# Tuning an antibody Fv against a GAF domain-containing protein

The target was a GAF domain-containing protein from Rhodocytophaga: MQAIYSTGLLPSTFENLFNAGLAPKVLLEQLLPLIAEALQADRCFLYLRNPWKEKGRIEFCYCRNPAVPDVKEPERKNDTEELPLVDPLFAAALQTKPSIYIADVSTADPAMVNRNFEEKTFGHRALIHAPITENGQLWGILQPAIFGVAPRMDFRRSAVD

The starting Fv, numbered sequentially along each chain: VH: QVQLVQSGAEVKKPGASVKVSCKASGYTFTNLRTNWVRQAPGQGLEWMGNIRPKDESTNYNEKFKNRVTMTRDTSTSTVYMELSSLRSEDTAVYYCARHEPAQGIYWGQGTLVTVSS VL: DIVMTQSPDSLAVSLGERATINCKSSQSLFHSRINLYSLTWYQQKPGQPPKLLIYWFDFLESGVPDRFSGSGSGTDFTLTISSLQAEDVAVYYCQNDNKKLQTFGGGTKVEIK

Folding the sequences together gives this model.
């Protein structure tokens, strides 16, 4: 969301997209690359759910390059009974708490981030966990993410590269 | 902070029923299931089933499906397990347990049910 | 139904030595919603309820010493106590922790040799 308000190029690019008369699904699909570019993210996905059926999935996933794993999911599954027990970010979103910014999964507070779950499921180093809520219900999560330089890489080496 | 407090020990005759309560004190998250697990003397753990307080939906171990009923009272943060047609083999300690996000799994103290003639 | 088979039934280990408990499931325990195995380990001492050690494969519960670890692949899982302490004498259970059907292993009694 910050992308729309943080650069002058983003408002016109987003305005052109919204004015194109696209079907809602196509619009969402094209929105993610724009968000990723604005935030300099390596991946941006949109999790969509039905709060009454208690089911959802990662519906759309933009990856900057093939090395970034595509996490789009093939089917909707229950997201209220198991997922909140292993994913504190998702649990907070179900309670309609505000967006959470994780600068580094590897050093984040374990009460806020289950590192094992994040590493096995997503592989990212930094993320914004941005709930999409309406009338007190969670309808989706927008998640731009950055994949860091491998932890084994020396900062001095990274600066040379 | 969250505790699960179960009802006291019971002695029953074969053919009777028992209803064990499990009350959460402090805090309850009604979206998550409460499981019932029993342990006969000197034996291992045996899952009986669970109940989701939000909608009272249940899953029962097939072994107990025709004899067990689980219910809840959300106003008192209490779940119940009733086992009917008791036999001597039902002599066990009955536990309730539940996951709480970010706080782990809480177990009740156990309720000894003795079935004897 | 999923059968959980623990081995050995009992284990005697000297203080400070490694203890290894195996658990085998009759089917994969992979849970696609959480992208983890739904395998959980408990410790139980006499007269006490079970105590959670590791849930969903290898997530160590808060306050559990780091000498406890979980590992495995497919249907074969292992609980390891890297350096057995006197307070680790207990019975250990593995569990398939699925909301629709939960199954416990038969238990492994760990004693000091």
């Amino acid at each position: 969301m910050q992308a729309i308000y943080s650069t002058g190029l983003l408002p016109s690019t987003f305005e052109n997209l919204f004015n194109a008369g696209l079907a809602p699904k196509v619009l969402l699909e094209q929105l993610l690359p724009l968000i990723a570019e604005a935030l300099q993210a390596d991946r941006c996905f949109l999790y969509l759910r039905n709060p009454w059926k208690e089911k959802g999935r990662i519906e759309f996933c933009y990856c900057r390059n093939p090395a970034v794993p595509d996490v789009k999911e093939p089917e909707r599954k229950n997201d209220t009974e198991e997922l909140p027990l292993v994913d504190p970010l998702f649990a907070a979103a179900l309670q309609t708490k505000p967006s959470i910014y994780i600068a580094d999964v590897s050093t984040a507070d374990p009460a806020m981030v289950n590192r094992n779950f994040e590493e096995k499921t997503f592989g990212h180093r930094a993320l914004i966990h941005a709930p999409i809520t309406e009338n007190g219900q969670l309808w989706g999560i927008l998640q731009p993410a950055i994949f860091g330089v491998a932890p084994r890489m020396d900062f001095r080496r990274s600066a040379v590269d | 902070q969250v505790q699960l407090v179960q009802s006291g020990a019971e002695v029953k005759k074969p053919g009777a029923s028992v209803k064990v309560s499990c009350k959460a004190s402090g805090y309850t998250f009604t979206n998550l299931r409460t499981n019932w697990v029993r342990q006969a003397p000197g034996q291992g753990l045996e899952w009986m089933g669970n109940i989701r307080p939000k909608d009272e939906s249940t899953n029962y171990n097939e072994k107990f499906k025709n004899r067990v009923t689980m219910t809840r009272d959300t106003s008192t943060s209490t779940v119940y397990m009733e086992l009917s047609s008791l036999r001597s083999e039902d002599t066990a300690v009955y536990y309730c347990a539940r996951h709480e996000p970010a706080q782990g799994i809480y177990w009740g103290q156990g309720t000894l049910v003795t079935v004897s003639s | 139904d999923i059968v959980m088979t623990q081995s050995p039934d009992s284990l005697a280990v000297s203080l400070g030595e490694r203890a290894t408990i195996n658990c085998k499931s009759s089917q994969s325990l992979f849970h696609s919603r959480i992208n983890l195995y739904s395998l959980t380990w408990y410790q139980q001492k006499p007269g006490q309820p079970p105590k959670l050690l590791i849930y969903w494969f290898d997530f160590l519960e808060s306050g559990v010493p780091d000498r406890f670890s979980g590992s495995g692949s497919g249907t074969d899982f292992t609980l390891t106590i890297s350096s057995l302490q006197a307070e680790d004498v207990a019975v250990y259970y593995c569990q398939n922790d699925n909301k629709k059907l939960q199954t416990f292993g038969g238990g492994t009694k760990v004693e000091i040799k």

All structures and binding changes came from a model's predictions of each variant's interface, not from measurements.

## Round 1: VH R33->N + VH R52->H + VH P101->I

These three swaps made a far poorer predicted binder than the start. VH R33 had formed a salt bridge with target E81, VH R52 had paired with target E54 and hydrogen-bonded to T80, and VH P101 had rested against target L85. The variant could not be placed reliably, but removing two positive charges from an acidic surface was a plausible cause.

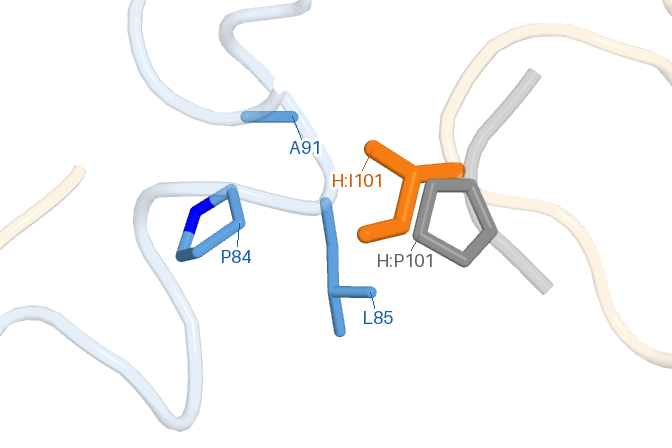
VH P101->I near target P84, L85 and A91, with the old side chain gray, the new one orange and target residues blue. Dashes in these pictures mark polar contacts in a single prediction; only those that persist from model to model count as bonds in the text.

## Round 2: VH R52->Y + VH P101->I

This pair also gave a much poorer predicted binder, with no dependable model of the complex. Keeping VH R33 was therefore not enough. Tyrosine could not replace the salt bridge to target E54, and losing proline may have loosened CDR-H3.

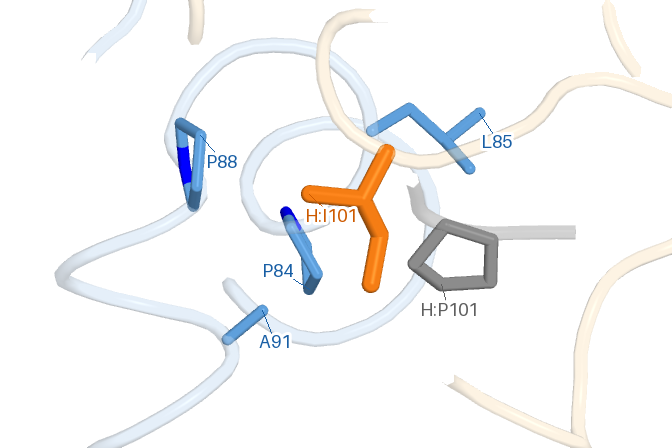
VH P101->I beside target P84, L85, P88 and A91.

## Round 3: VH Q103->G + VL K99->R

The double swap was a better predicted binder and became the running best. VH Q103 had made no lasting contact, whereas glycine formed a backbone-to-backbone hydrogen bond with target L85, and neighboring VH A102 formed another with target P84. VL R99 kept lysine's salt bridges to target E81 and E82. Glycine's flexibility may have let CDR-H3 settle closer, though either swap could have contributed.

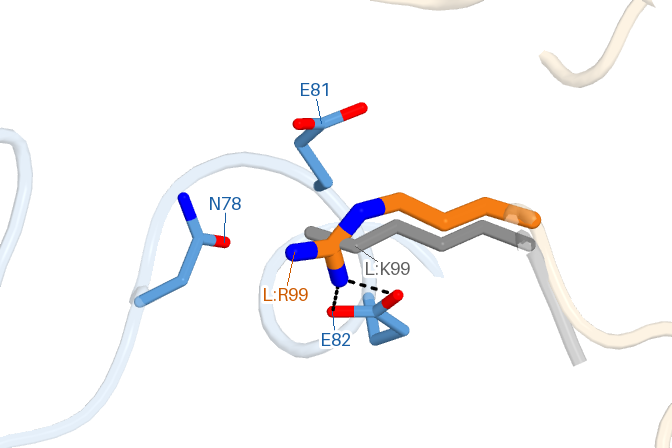
VL K99->R with target N78, E81 and E82.

## Round 4: VH H99->K

Lysine at VH 99 produced a better predicted binder and was kept. Like histidine, it lay against target L85. Elsewhere, VH R52 gained a salt bridge to target E81 and VH P101 met target A91, while both new backbone hydrogen bonds disappeared. Extra positive charge may have suited this acidic region, but lysine's own contact did not explain the gain.

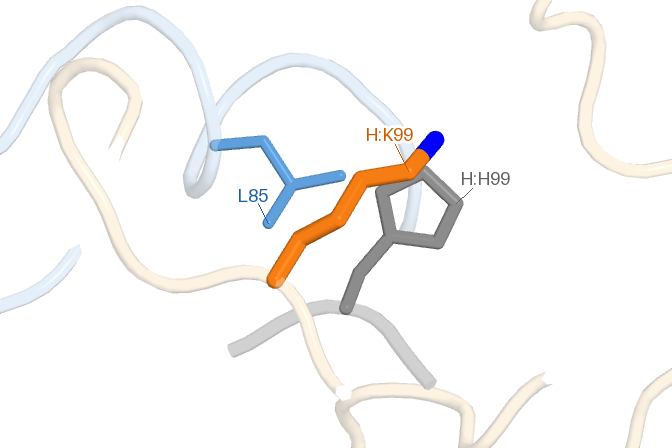
VH H99->K next to target L85.

## Round 5: VH R33->Y + VL R33->L

Replacing both arginines left a far poorer predicted binder than the running best. VH R33 had paired with target E81, while VL R33 had paired with target E73 and hydrogen-bonded to the G56 backbone. The new complex was too uncertain to interpret, although neither neutral replacement could have maintained a salt bridge.

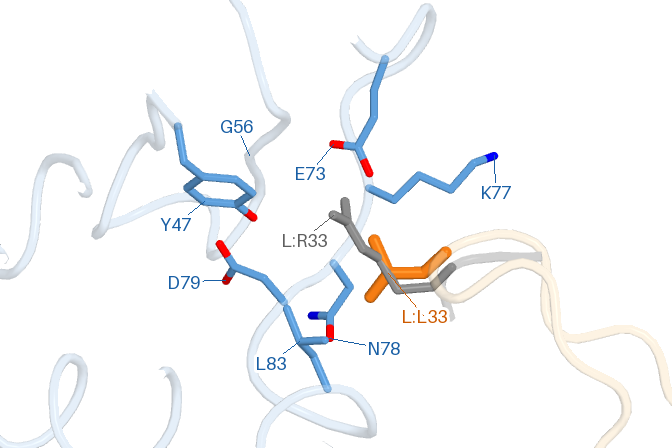
VL R33->L among target Y47, G56, E73, K77, N78, D79 and L83.

## Round 6: VL R33->E + VL Y37->I

A better predicted binder emerged from these swaps, and both were carried forward. VL E33 gave up arginine's links to target G56 and E73 but stayed against K77, with a backbone hydrogen bond to it. Its negative charge may have suited that lysine, despite the nearby target E82. VL 37 made no consistent contact before or after, though an indirect effect remained possible.

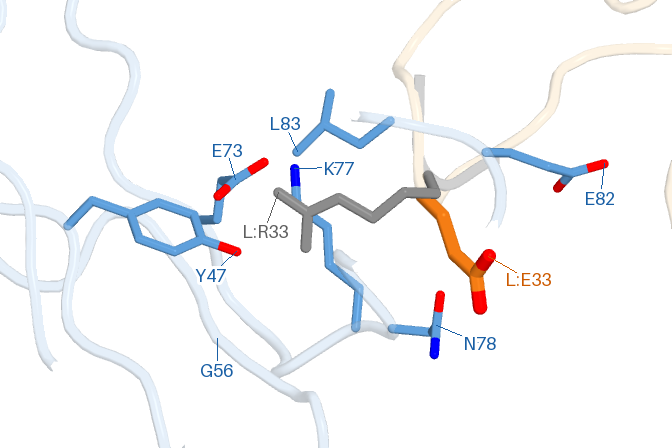
VL R33->E amid target Y47, G56, E73, K77, N78, E82 and L83.

## Round 7: VL L36->R

With arginine at VL 36, the Fv was a poorer predicted binder. Leucine had nestled against target F117 and K120, whereas arginine hydrogen-bonded to target T121. That bond apparently did not repay the lost packing, and a positive charge near target K120 may have added a cost.

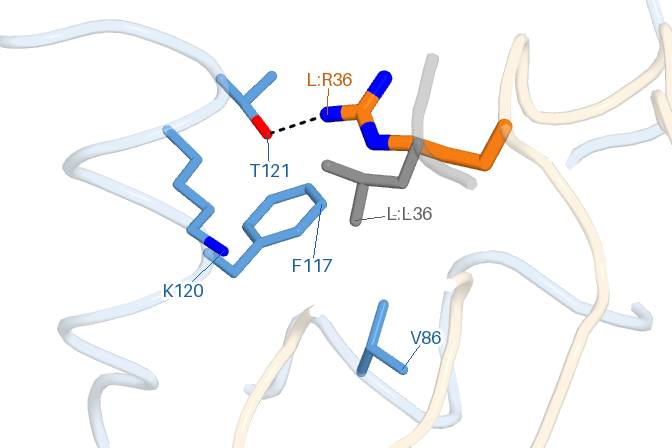
VL L36->R near target V86, F117, K120 and T121.

## Round 8: VL I34->L + VL L36->F

Together, these swaps yielded a much poorer predicted binder. VL L34 retained isoleucine's contacts with target E82 and L83 and added V86 and F117. VL F36 touched target V86 in place of F117 and K120, and VL H31 lost its hydrogen bond to target E82. Both positions stayed hydrophobic, which suggested that side-chain shape mattered in CDR-L1.

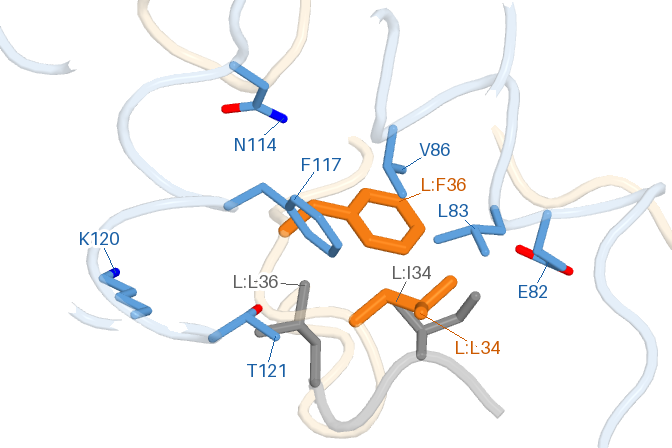
VL I34->L + VL L36->F with target E82, L83, V86, N114, F117, K120 and T121.

## Round 9: VH R52->L + VL F59->Y + VL R99->N

The triple variant was a far poorer predicted binder, and its position on the target was unresolved. VH R52 had formed a salt bridge to target E54, VL R99 had paired with target E81 and E82, and VL F59 had covered target V86, N116, F117 and K120. Lost charge pairing was again a likely explanation, but tyrosine's part could not be separated.

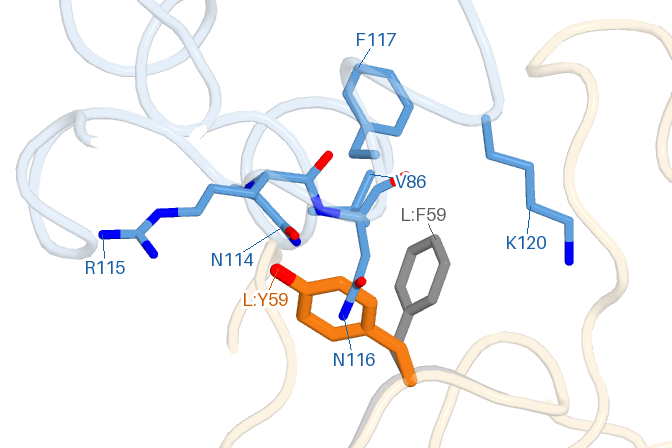
VL F59->Y, laid onto the earlier design's pose, near target V86, N114, R115, N116, F117 and K120.

## Round 10: VL D97->T

Threonine at VL 97 made a comparable predicted binder, so the running best kept aspartate. Both residues only grazed target E82, which probably explained why removing the charge mattered little.

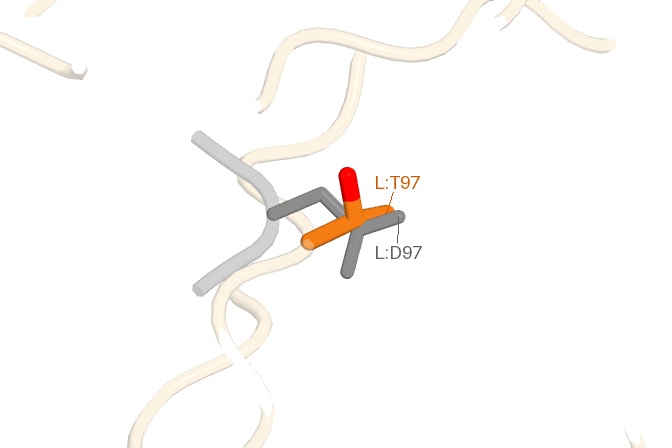
VL D97->T, with no target residue close enough to draw.

## Round 11: VL N35->K + VL Y55->R + VL F57->Q

This combination was a better predicted binder and took over as the running best. VL K35 replaced asparagine's hydrogen bond to target E73 with packing and a salt bridge. Framework residue VL 55 lost its hydrogen bond to target N114 and merely brushed L85, while VL 57 lost a faint contact with target K120. The new charge pair was the most evident explanation, although it was never tested alone.

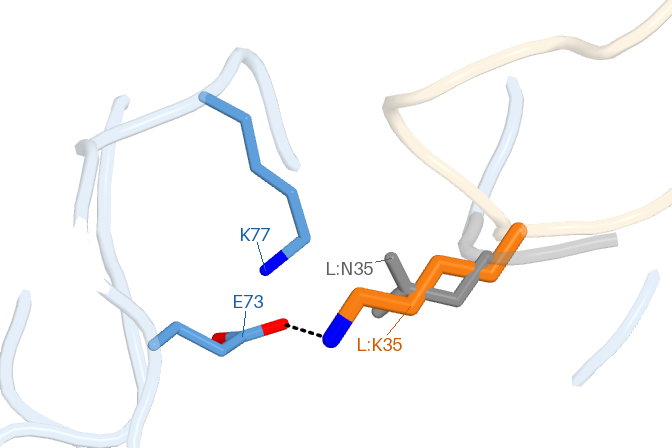
VL N35->K beside target E73 and K77.

## Round 12: VL E33->Y

Tyrosine at VL 33 resulted in a far poorer predicted binder. It kept glutamate's contact with target K77 but not with N78, and VL K35 lost its salt bridge to target E73. The bulky ring may have displaced the surrounding loop.

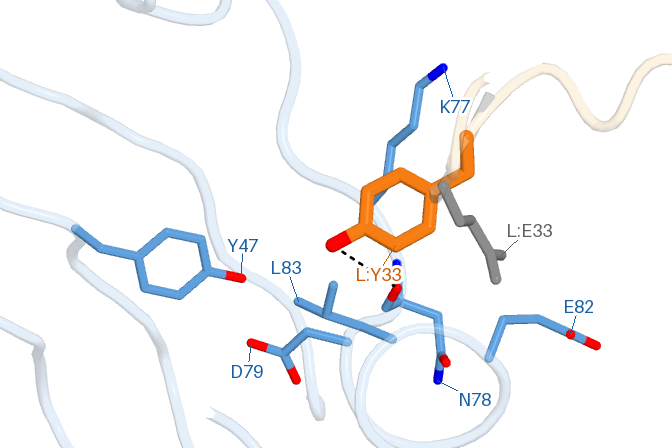
VL E33->Y among target Y47, K77, N78, D79, E82 and L83.

## Round 13: VL S32->A + VL F59->L

The Fv carrying these swaps was a much poorer predicted binder. VL F59 had lain across target N114, N116, F117 and K120, but leucine only skimmed the two asparagines. VL A32 lost serine's slight contact with target K77, and the salt bridge from VL K35 to target E73 vanished. Reduced aromatic coverage, a shifted CDR-L1 or both could have been responsible.

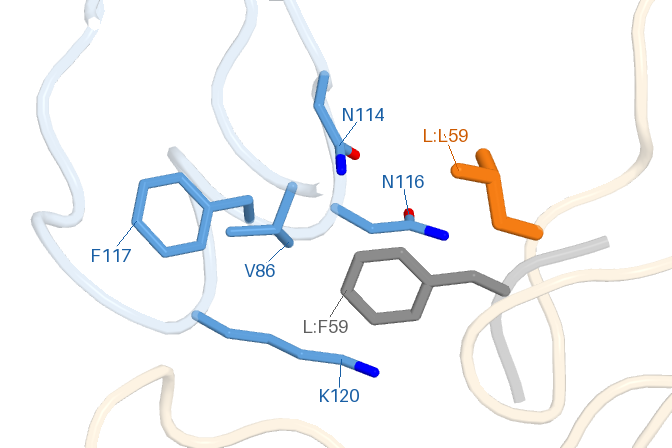
VL F59->L near target V86, N114, N116, F117 and K120.

## Round 14: VH F29->G + VL E33->D + VL R99->K

Shortening these three side chains gave a poorer predicted binder. VH G29 lost phenylalanine's packing against target L94 and Q95, and VL D33 reached target K77 but no longer N78. VL K99 retained the salt bridge to target E81 while losing the one to E82. Several small losses may have added up.

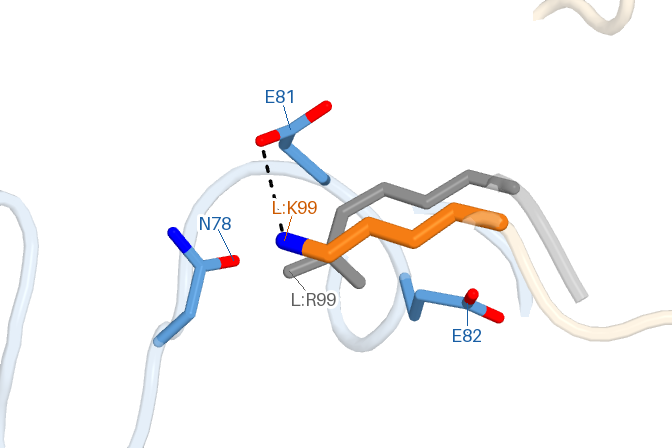
VL R99->K with target N78, E81 and E82.

## Round 15: VH F29->Y + VH L32->G

As a predicted binder, this variant was about level with the running best and was not adopted. VH Y29 left target L94 and Q95 for T80 and P84, hydrogen-bonding to the T80 backbone. VH G32 lost leucine's contact with target L85. The gains and losses may have canceled.

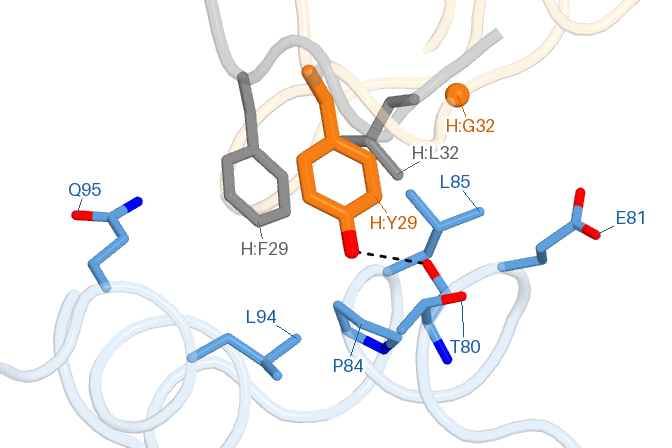
VH F29->Y + VH L32->G beside target T80, E81, P84, L85, L94 and Q95.

## Round 16: VH F29->D + VL L36->I

These swaps led to a far poorer predicted binder. VH D29 traded packing against target L94 and Q95 for a hydrogen bond to Q95. VL I36 settled on target V86, where leucine had lightly touched V86, F117 and K120. Since the variant with VH G29 had suffered less, lost ring packing seemed only part of the cause; the added negative charge or isoleucine's branching may also have hurt.

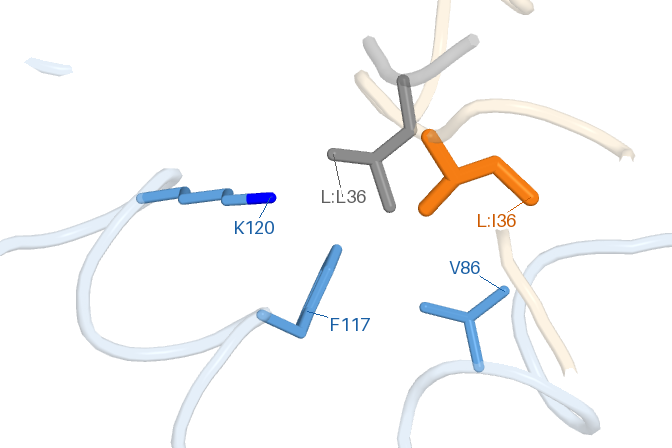
VL L36->I near target V86, F117 and K120.

## The resulting design

The best design came from round 11 and was a far better predicted binder than the start. It carried VH H99->K + VH Q103->G + VL R33->E + VL N35->K + VL Y37->I + VL Y55->R + VL F57->Q + VL K99->R.

Its sequence: VH: QVQLVQSGAEVKKPGASVKVSCKASGYTFTNLRTNWVRQAPGQGLEWMGNIRPKDESTNYNEKFKNRVTMTRDTSTSTVYMELSSLRSEDTAVYYCARKEPAGGIYWGQGTLVTVSS VL: DIVMTQSPDSLAVSLGERATINCKSSQSLFHSEIKLISLTWYQQKPGQPPKLLIRWQDFLESGVPDRFSGSGSGTDFTLTISSLQAEDVAVYYCQNDNRKLQTFGGGTKVEIK

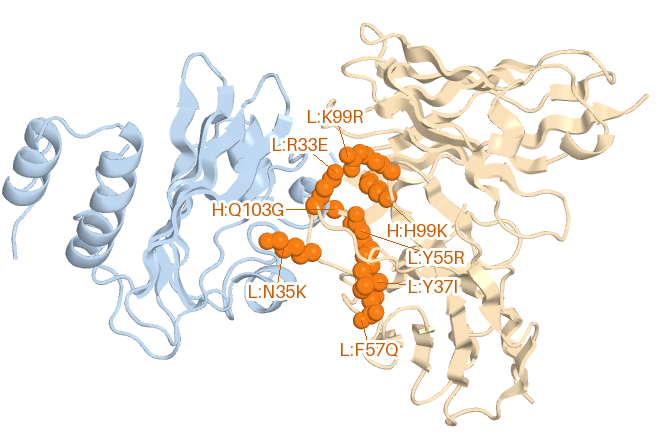
The whole final complex, with the target pale blue, the binder pale orange and side chains that differ from the start as orange spheres.

## What this target wanted from a binder

The predictions favored positive side chains facing the target's glutamates: VH R33 at E81, VH R52 and VH K54 at E54, VL R99 at E81 and E82, and VL K35 at E73. Beside target K77, the favored designs instead carried glutamate at VL 33. In CDR-H3, they combined VH K99, P101 and G103.

Nonpolar packing completed the modelled interface, with VL I34 and VL W56 around target L83, L85 and V86, VL F59 against target F117 and K120, and VH F29 against target L94.

The predictions argued against arginine at VL 36 and tyrosine at VL 33. They also disfavored combinations that removed VH R33 or VH R52, shrank VL F59, reshaped VL I34 or VL L36, or stripped the ring from VH 29, although those swaps were never tested individually.